Researcher: The target is an acyl-CoA thioester hydrolase from Marinilabiliaceae.

Target sequence: MRFSDVDGFGHINNGVYNDYYDLGRMYYMRDVLGWLPGDPARDDQLVVVHTETDFFRQIFLGQSIYVLTSVVDLGNRSLKMHQWLIEEGTDQPLSVCKSVMSCFRRSTGTSFPLPDEWRKAINNFETPR

Starting minibinder: MDFILKKLLSKLLKNGREWVLIIFEGIKPEEVEEVIKEVVEAIEEAQKKNPNVKIKYSIEVRPYDDGKFGDIFVALLILN

Modelled complex:
């Protein structure tokens, strides 16, 4: 985050929210799938193709915040994520992001079916106990 | 900070299986070591109090372009 990401009233702009959501997706994939999205050594990629973000309240510099990230649907060639940016203390959602990630091969520029290994890893994590 | 983090961890542990990114904004370089120490202590205490739950975590420090401040990101995986 740069100083230019904070306006004259101490508000954090909406671009910073998207950066937090990107980090949440990146760390989710690392921790659940065991690899980082966008690794240039991999031909098999998982890329964001759609996002919808709602902003309910502005974030001020110095707030305690956290991001929840969950995969809510597994399609044939894609998956859907829901993420929430939440203010600690009040537990009020500051923002929600709904996104779609698609399986995409760098070498061909085409989609491919979500690998069974990825599907199993995500289901194992997301299944209630 | 320490009190607030412990309260958040306690709540997240009640929710069962969670993946969370905790963000500490605007941290001065001289404060980074203390913040990390407090985070690690809070997580270890939470793990001790909840021996049936597995907590995995990582901590990343990202300086701002100005070099005067930075963010600390804590990726937290709770396996109930």
């Amino acid at each position: 985050m740069r100083f230019s990401d904070v306006d004259g009233f101490g508000h954090i702009n909406n671009g910073v929210y998207n950066d937090y959501y990107d980090l949440g997706r990146m760390y989710y994939m690392r921790d659940v799938l065991g690899w980082l999205p966008g690794d240039p050594a991999r031909d098999d990629q998982l890329v964001v193709v759609h996002t919808e973000t709602d902003f309910f309240r502005q974030i001020f510099l110095g707030q305690s915040i956290y991001v929840l990230t969950s995969v809510v649907d597994l399609g044939n060639r894609s998956l859907k994520m829901h993420q929430w940016l939440i203010e600690e203390g009040t537990d009020q959602p500051l923002s929600v992001c709904k996104s779609v990630m698609s399986c995409f091969r760098r070498s061909t520029g085409t989609s491919f079916p979500l690998p069974d290994e990825w599907r199993k890893a995500i289901n194992n994590f997301e299944t209630p106990r | 900070m320490d009190f607030i983090l412990k309260k958040l961890l306690s709540k997240l542990l009640k929710n069962g299986r969670e993946w969370v990114l905790i963000i500490f904004e605007g941290i001065k370089p001289e404060e980074v070591e203390e913040v990390i120490k407090e985070v690690v202590e809070a997580i270890e205490e939470a793990q001790k109090k909840n021996p049936n739950v597995k907590i995995k975590y990582s901590i990343e420090v990202r300086p701002y372009d100005d070099g005067k401040f930075g963010d600390i990101f804590v990726a937290l995986l709770i396996l109930n």

All structures and binding effects here are computed, not measured.

Taking the starting design as the template, is predicted binding better after Ile23Phe and Leu77Ile?

Modeller: No, it is worse, and the binder has no reliable placement. Ile23 lies in its first strand, against target Tyr20 and Ile65, and pairs backbones with Ile65. Leu77, in the third strand, touches target Phe125. A bulky ring may crowd the strand pairing, but either mutation could be responsible.

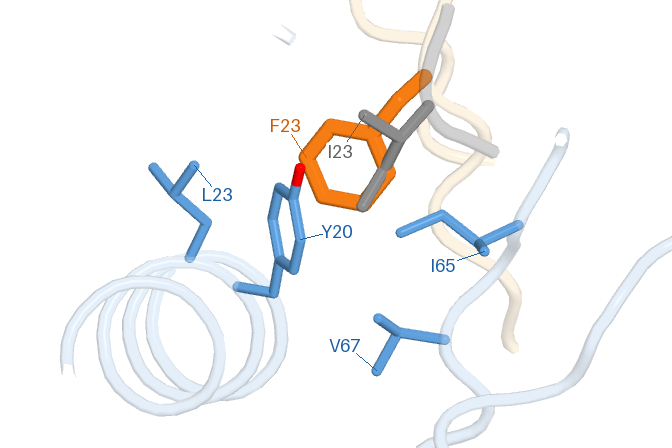
Ile23Phe near target Tyr20 and Ile65, with the old side chain gray, the new one orange and target residues blue. In every panel, a dashed line is a polar contact in that particular model; the description keeps to bonds found in a majority of the models.

Researcher: Do Arg17Asp and Leu77Phe help, hurt or make no difference?

Modeller: They hurt predicted binding badly, leaving the pose uncertain. Loop residue Arg17 and Leu77 both contact target Phe125. Aspartate would remove a like-charge pairing with target Arg129, but it is short, and the larger ring at 77 may fit poorly.

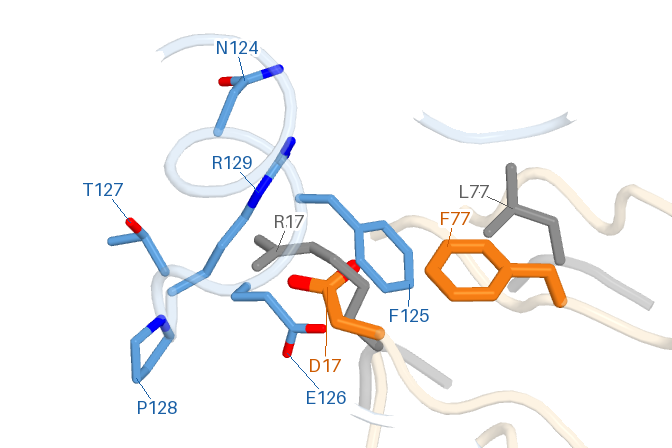
Arg17Asp and Leu77Phe overlaid on the template's pose, near target Phe125 and Arg129.

Researcher: Does the Lys11Ala, Tyr64Glu variant gain or lose affinity?

Modeller: It loses predicted affinity and has no dependable pose. Lys11, in the binder's first helix, forms a salt bridge with target Asp91, which alanine cannot do. Glutamate also replaces a loop aromatic that rests against target Met1.

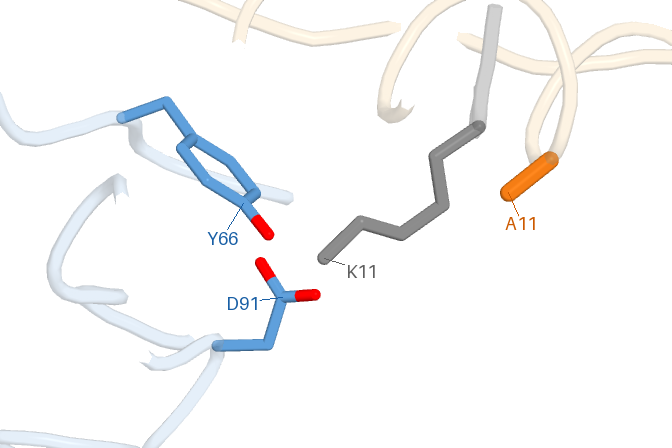
Lys11Ala with target Tyr66 and Asp91.

Researcher: Is binding better after Tyr64Arg and Leu77Val?

Modeller: It is predicted to be about the same, so the template stays. Arg64 gives up target Met1 and only grazes target Leu61, while Val77 keeps target Phe125 and adds Asp31. Neither original side chain seems essential.

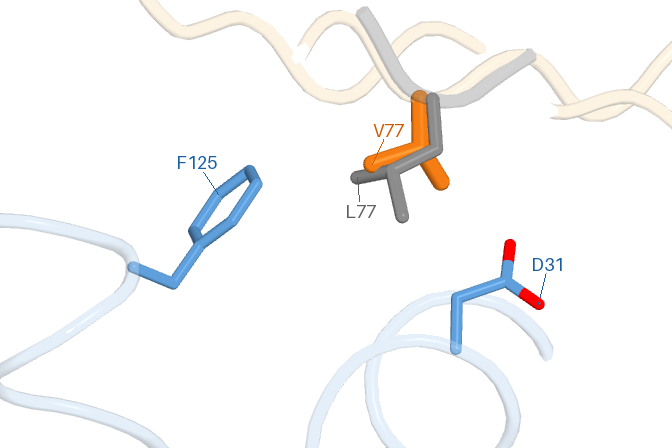
Leu77Val with target Asp31 and Phe125.

Researcher: How do you rate Arg17Lys with Phe24Arg?

Modeller: They help greatly in the prediction, and this variant becomes the template. Phe24, in the first strand, has no lasting target contact, whereas Arg24 forms a salt bridge with target Glu88. Lys17 stays against target Phe125, hydrogen-bonds to the target's Asn124 backbone, and no longer shows the like-charge pairing with Arg129. Better charge matching is a plausible cause.

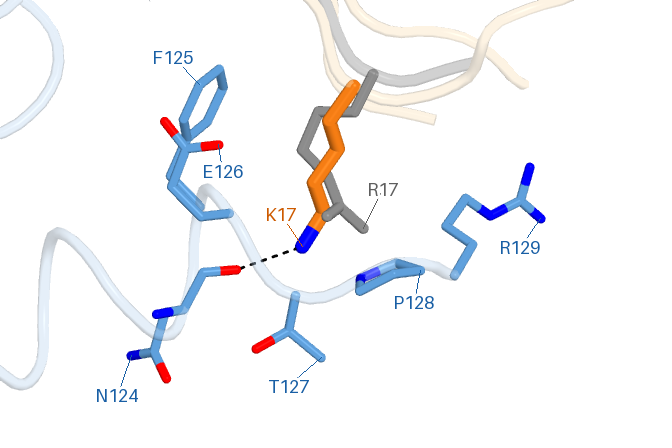
Arg17Lys with target Asn124, Phe125 and Arg129.

Researcher: Do Lys17Arg and Glu18Asn raise or lower affinity?

Modeller: Neither; predicted affinity is roughly conserved, and the template stays. Arg17 loses the contacts with target Asn124 and Phe125, and strand position 18 only skims the target with either residue. This hints that Arg24 supplies much of the previous gain, although it is never tested alone.

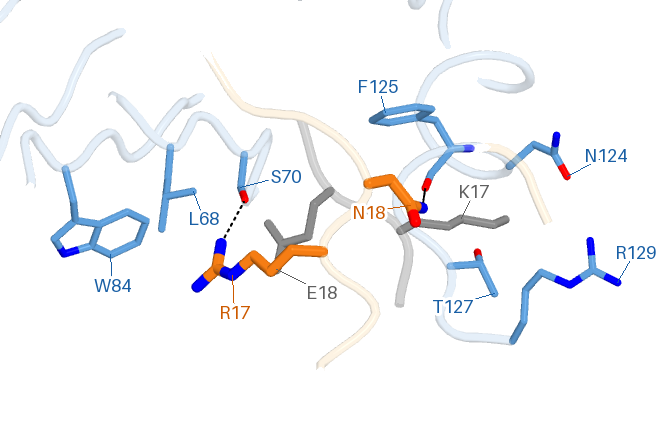
Lys17Arg and Glu18Asn near target Leu68, Asn124 and Phe125.

Researcher: Is binding better after Leu21Ala and Glu60Asp?

Modeller: No, the prediction is far worse, with no trustworthy pose. Leu21, in the first strand, touches target Leu23 and pairs backbones with target Val67. Glu60, in the second, hydrogen-bonds to target Tyr27. Both side chains shorten, so either may fall short of the target's helix.

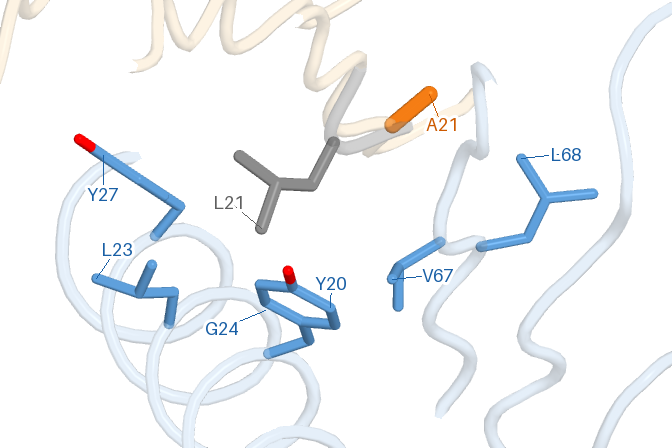
Leu21Ala with target Leu23, Tyr27 and Val67.

Researcher: What is your rating for Lys11Leu with Arg62Val?

Modeller: They hurt predicted binding severely, and the placement becomes uncertain. Leucine cannot keep the salt bridge to target Asp91. Arg62, in the second strand, lies against target Leu23, which valine may be too short to reach.

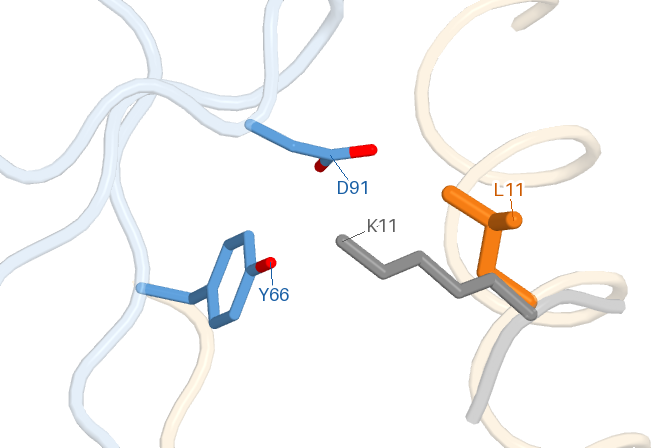
Lys11Leu with target Tyr66 and Asp91.

Researcher: Does the Arg62Trp, Phe73Gln variant gain or lose affinity?

Modeller: It loses predicted affinity. Trp62 contacts target Phe3 instead of Leu23. In the third strand, Gln73 trades the ring's contacts with target Tyr20 and Leu23 for a hydrogen bond to Tyr27, while binder Glu60 loses its own bond to that tyrosine. The new contacts apparently cannot make up for uncovering a hydrophobic patch.

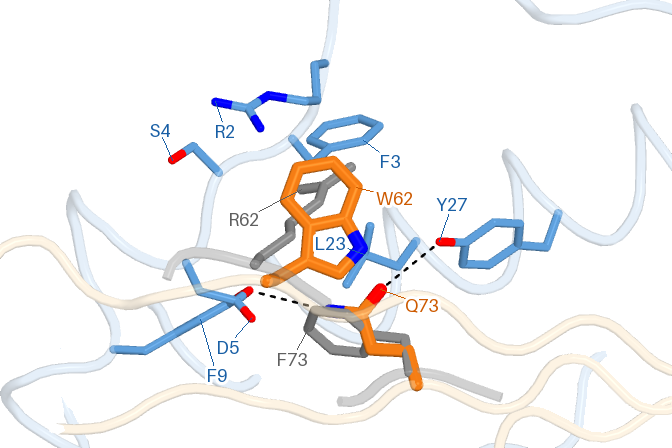
Phe73Gln and Arg62Trp with target Phe3, Leu23 and Tyr27.

Researcher: Is binding better after Lys11Thr and Tyr64Phe?

Modeller: No, it is predicted to be much worse. Neither new residue holds a target contact, so the links to target Asp91 and Met1 disappear. Binder Asp66 and Phe69 also leave target Phe3. With position 64 tolerating arginine earlier, the lost salt bridge is the likelier cause.

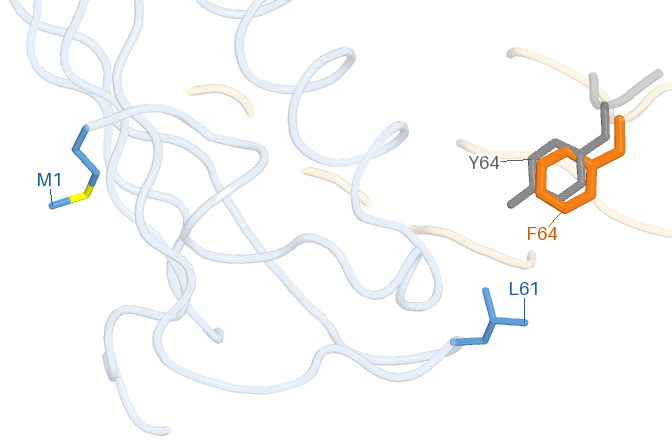
Tyr64Phe with target Met1 and Leu61.

Researcher: Do Leu21Ala and Asp66Tyr help, hurt or leave things level?

Modeller: They hurt heavily in the prediction, and no clear pose emerges. Besides trimming the side chain that meets target Leu23, this variant puts a large ring in the loop where Asp66 touches target Phe3. The contacts do not show which matters more.

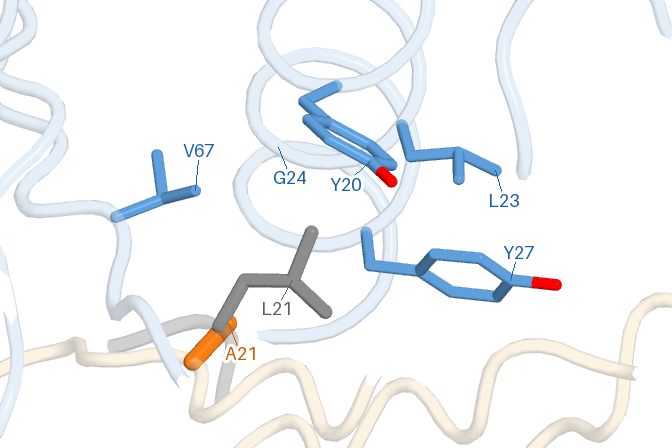
Leu21Ala with target Tyr20, Leu23 and Val67.

Researcher: Is affinity gained or lost with Leu21Ala and Tyr64Lys?

Modeller: Neither; predicted affinity holds about level, and the template stays. Ala21 loses target Leu23 but keeps its backbone bond to target Val67, and Lys64 makes no persistent contact. Alanine can therefore be tolerated at 21, which casts suspicion on Glu60Asp and Asp66Tyr in the earlier pairs.

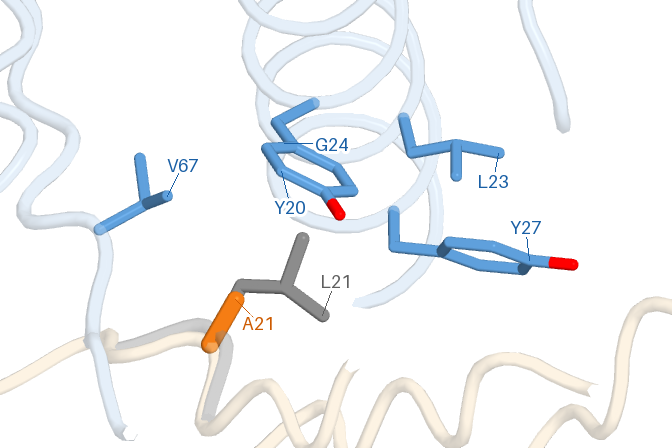
Leu21Ala with target Leu23, Tyr27 and Val67.

Researcher: Is binding better after Arg62Ile and Ala75Met?

Modeller: No, it is predicted to be worse. Ile62 loses target Leu23. Met75, in the third strand, touches target Tyr27 as alanine does, but binder Glu60 loses its hydrogen bond to that ring, perhaps through crowding.

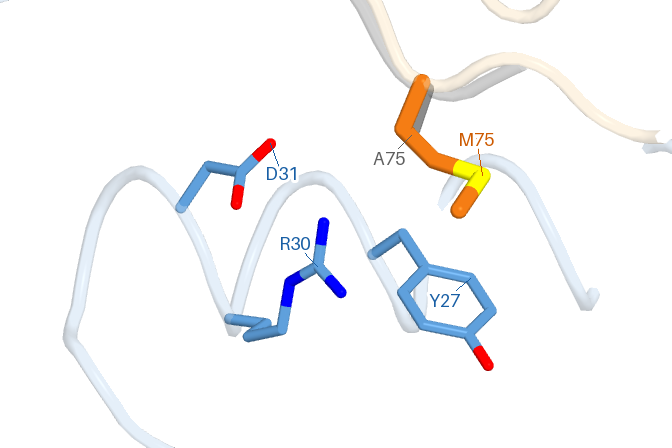
Ala75Met with target Tyr27, Arg30 and Asp31.

Researcher: How do Glu18Tyr and Ile22Lys rate?

Modeller: They hurt predicted binding sharply, with no settled pose. Both sit in the first strand, where Glu18 brushes target Leu68 and Phe125, and Ile22 brushes target Ile65, Tyr66 and Glu88. Such light contacts do not explain the drop, though added bulk or charge might disturb the strand.

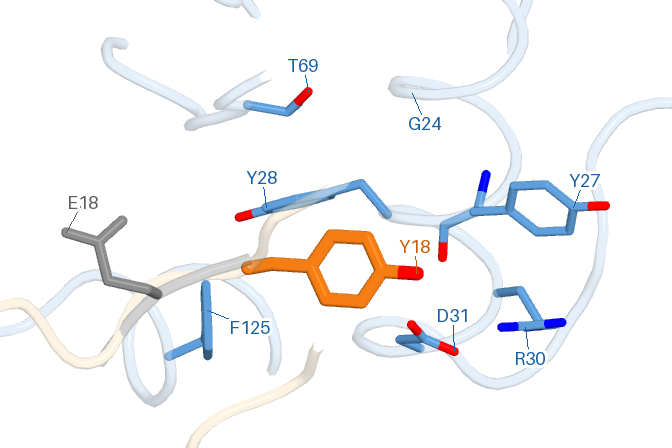
Glu18Tyr overlaid on the template's pose, near target Tyr28, Thr69 and Phe125.

Researcher: Does the Lys11Tyr, Leu77Val variant gain or lose affinity?

Modeller: It loses a great deal of predicted affinity, and its placement is unreliable. Val77 is tolerated beside target Phe125 in an earlier variant, so suspicion falls on tyrosine, which cannot form the salt bridge to target Asp91.

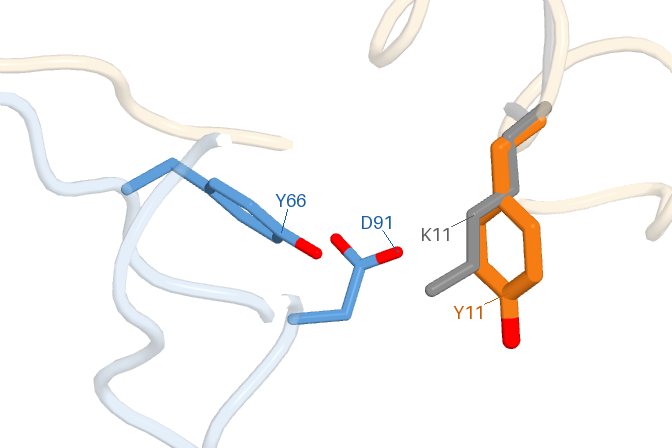
Lys11Tyr overlaid on the template's pose, with target Tyr66 and Asp91.

Researcher: Is binding better after Trp19Asn and Leu77Asn?

Modeller: Yes, far better in the prediction, and this becomes the template. Trp19, in the first strand, spreads across target Gly24, Tyr27, Tyr28, Thr69 and Phe125, and hydrogen-bonds to Asp31. Asn19 keeps Tyr28 and Phe125 and gains a backbone hydrogen bond with target Thr69. Asn77 touches target Asp31 as well as Phe125. Removing the bulky ring may let the strands pair further, though the two mutations cannot be separated.

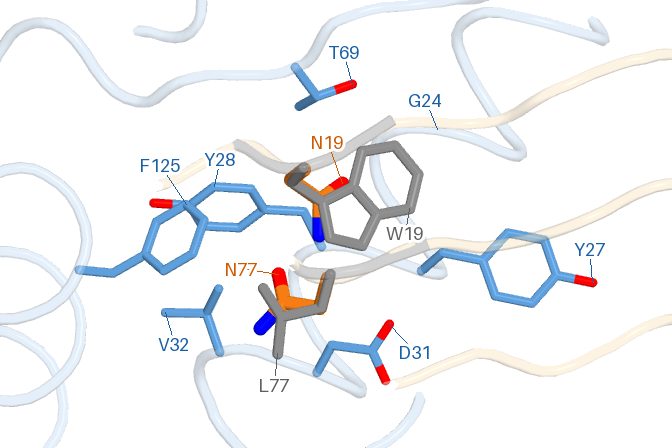
Trp19Asn and Leu77Asn with target Tyr28, Asp31, Thr69 and Phe125.

Researcher: Do Ile22Val and Glu25Arg help, hurt or change nothing?

Modeller: They help predicted binding, giving a new template. Val22 grazes the same target residues as isoleucine. Further along that strand, Glu25 contacts only target Tyr20. Arg25 keeps that hydrogen bond, lies against target Met1, Ile59 and Ile65, and bonds to the target's Phe60 backbone, while its own backbone bonds with target Gly62 and Gln63. Binder Asp71 also gains a hydrogen bond to Tyr20. The contacts point to arginine, whose long chain suits a greasy surface and whose tip donates hydrogen bonds, but it is not tested alone.

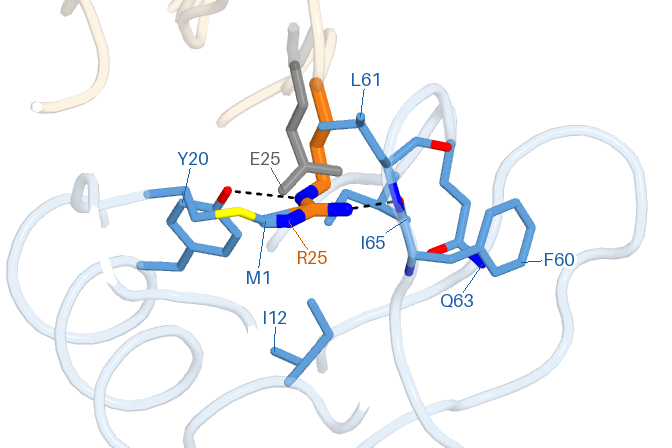
Glu25Arg with target Met1, Tyr20, Phe60, Gln63 and Ile65.

Researcher: Which design is best overall?

Modeller: That last variant, carrying Arg17Lys, Trp19Asn, Ile22Val, Phe24Arg, Glu25Arg and Leu77Asn. It is predicted to bind far better than the start, with a confidently modelled interface.

Final sequence: MDFILKKLLSKLLKNGKENVLVIRRGIKPEEVEEVIKEVVEAIEEAQKKNPNVKIKYSIEVRPYDDGKFGDIFVALNILN

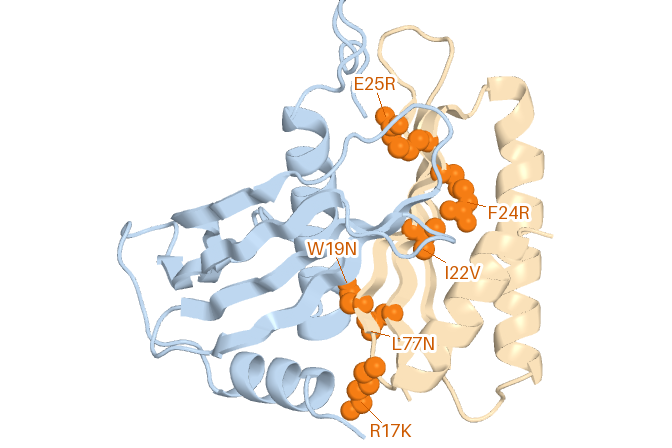
The final complex, with the target pale blue, the binder pale orange and side chains that differ from the start as orange spheres.

Researcher: What does this target want from a binder?

Modeller: The predictions favor a strand that pairs with the target's backbone, with binder positions 19, 21 and 23 meeting target Thr69, Val67 and Ile65. They favor a compact residue such as asparagine at 19 and retaining isoleucine at 23, while 21 can be leucine or alanine.

They also favor long, positively charged side chains: Lys11 for target Asp91, Arg24 for target Glu88, and Arg25 for target Tyr20 and the nearby loop backbone. Over the target's helix, the preferred binder residues are Phe73 and Arg62 covering Leu23, with Glu60 and a small Ala75 at Tyr27. Position 77 accommodates leucine, valine or asparagine beside target Phe125.

The changes to avoid are removing the charge at 11, replacing Arg62 with a hydrophobic residue, making 73 polar, and adding aromatic bulk at 18, 23, 66 or 77. Because every variant carries paired mutations, each single-position preference remains an inference.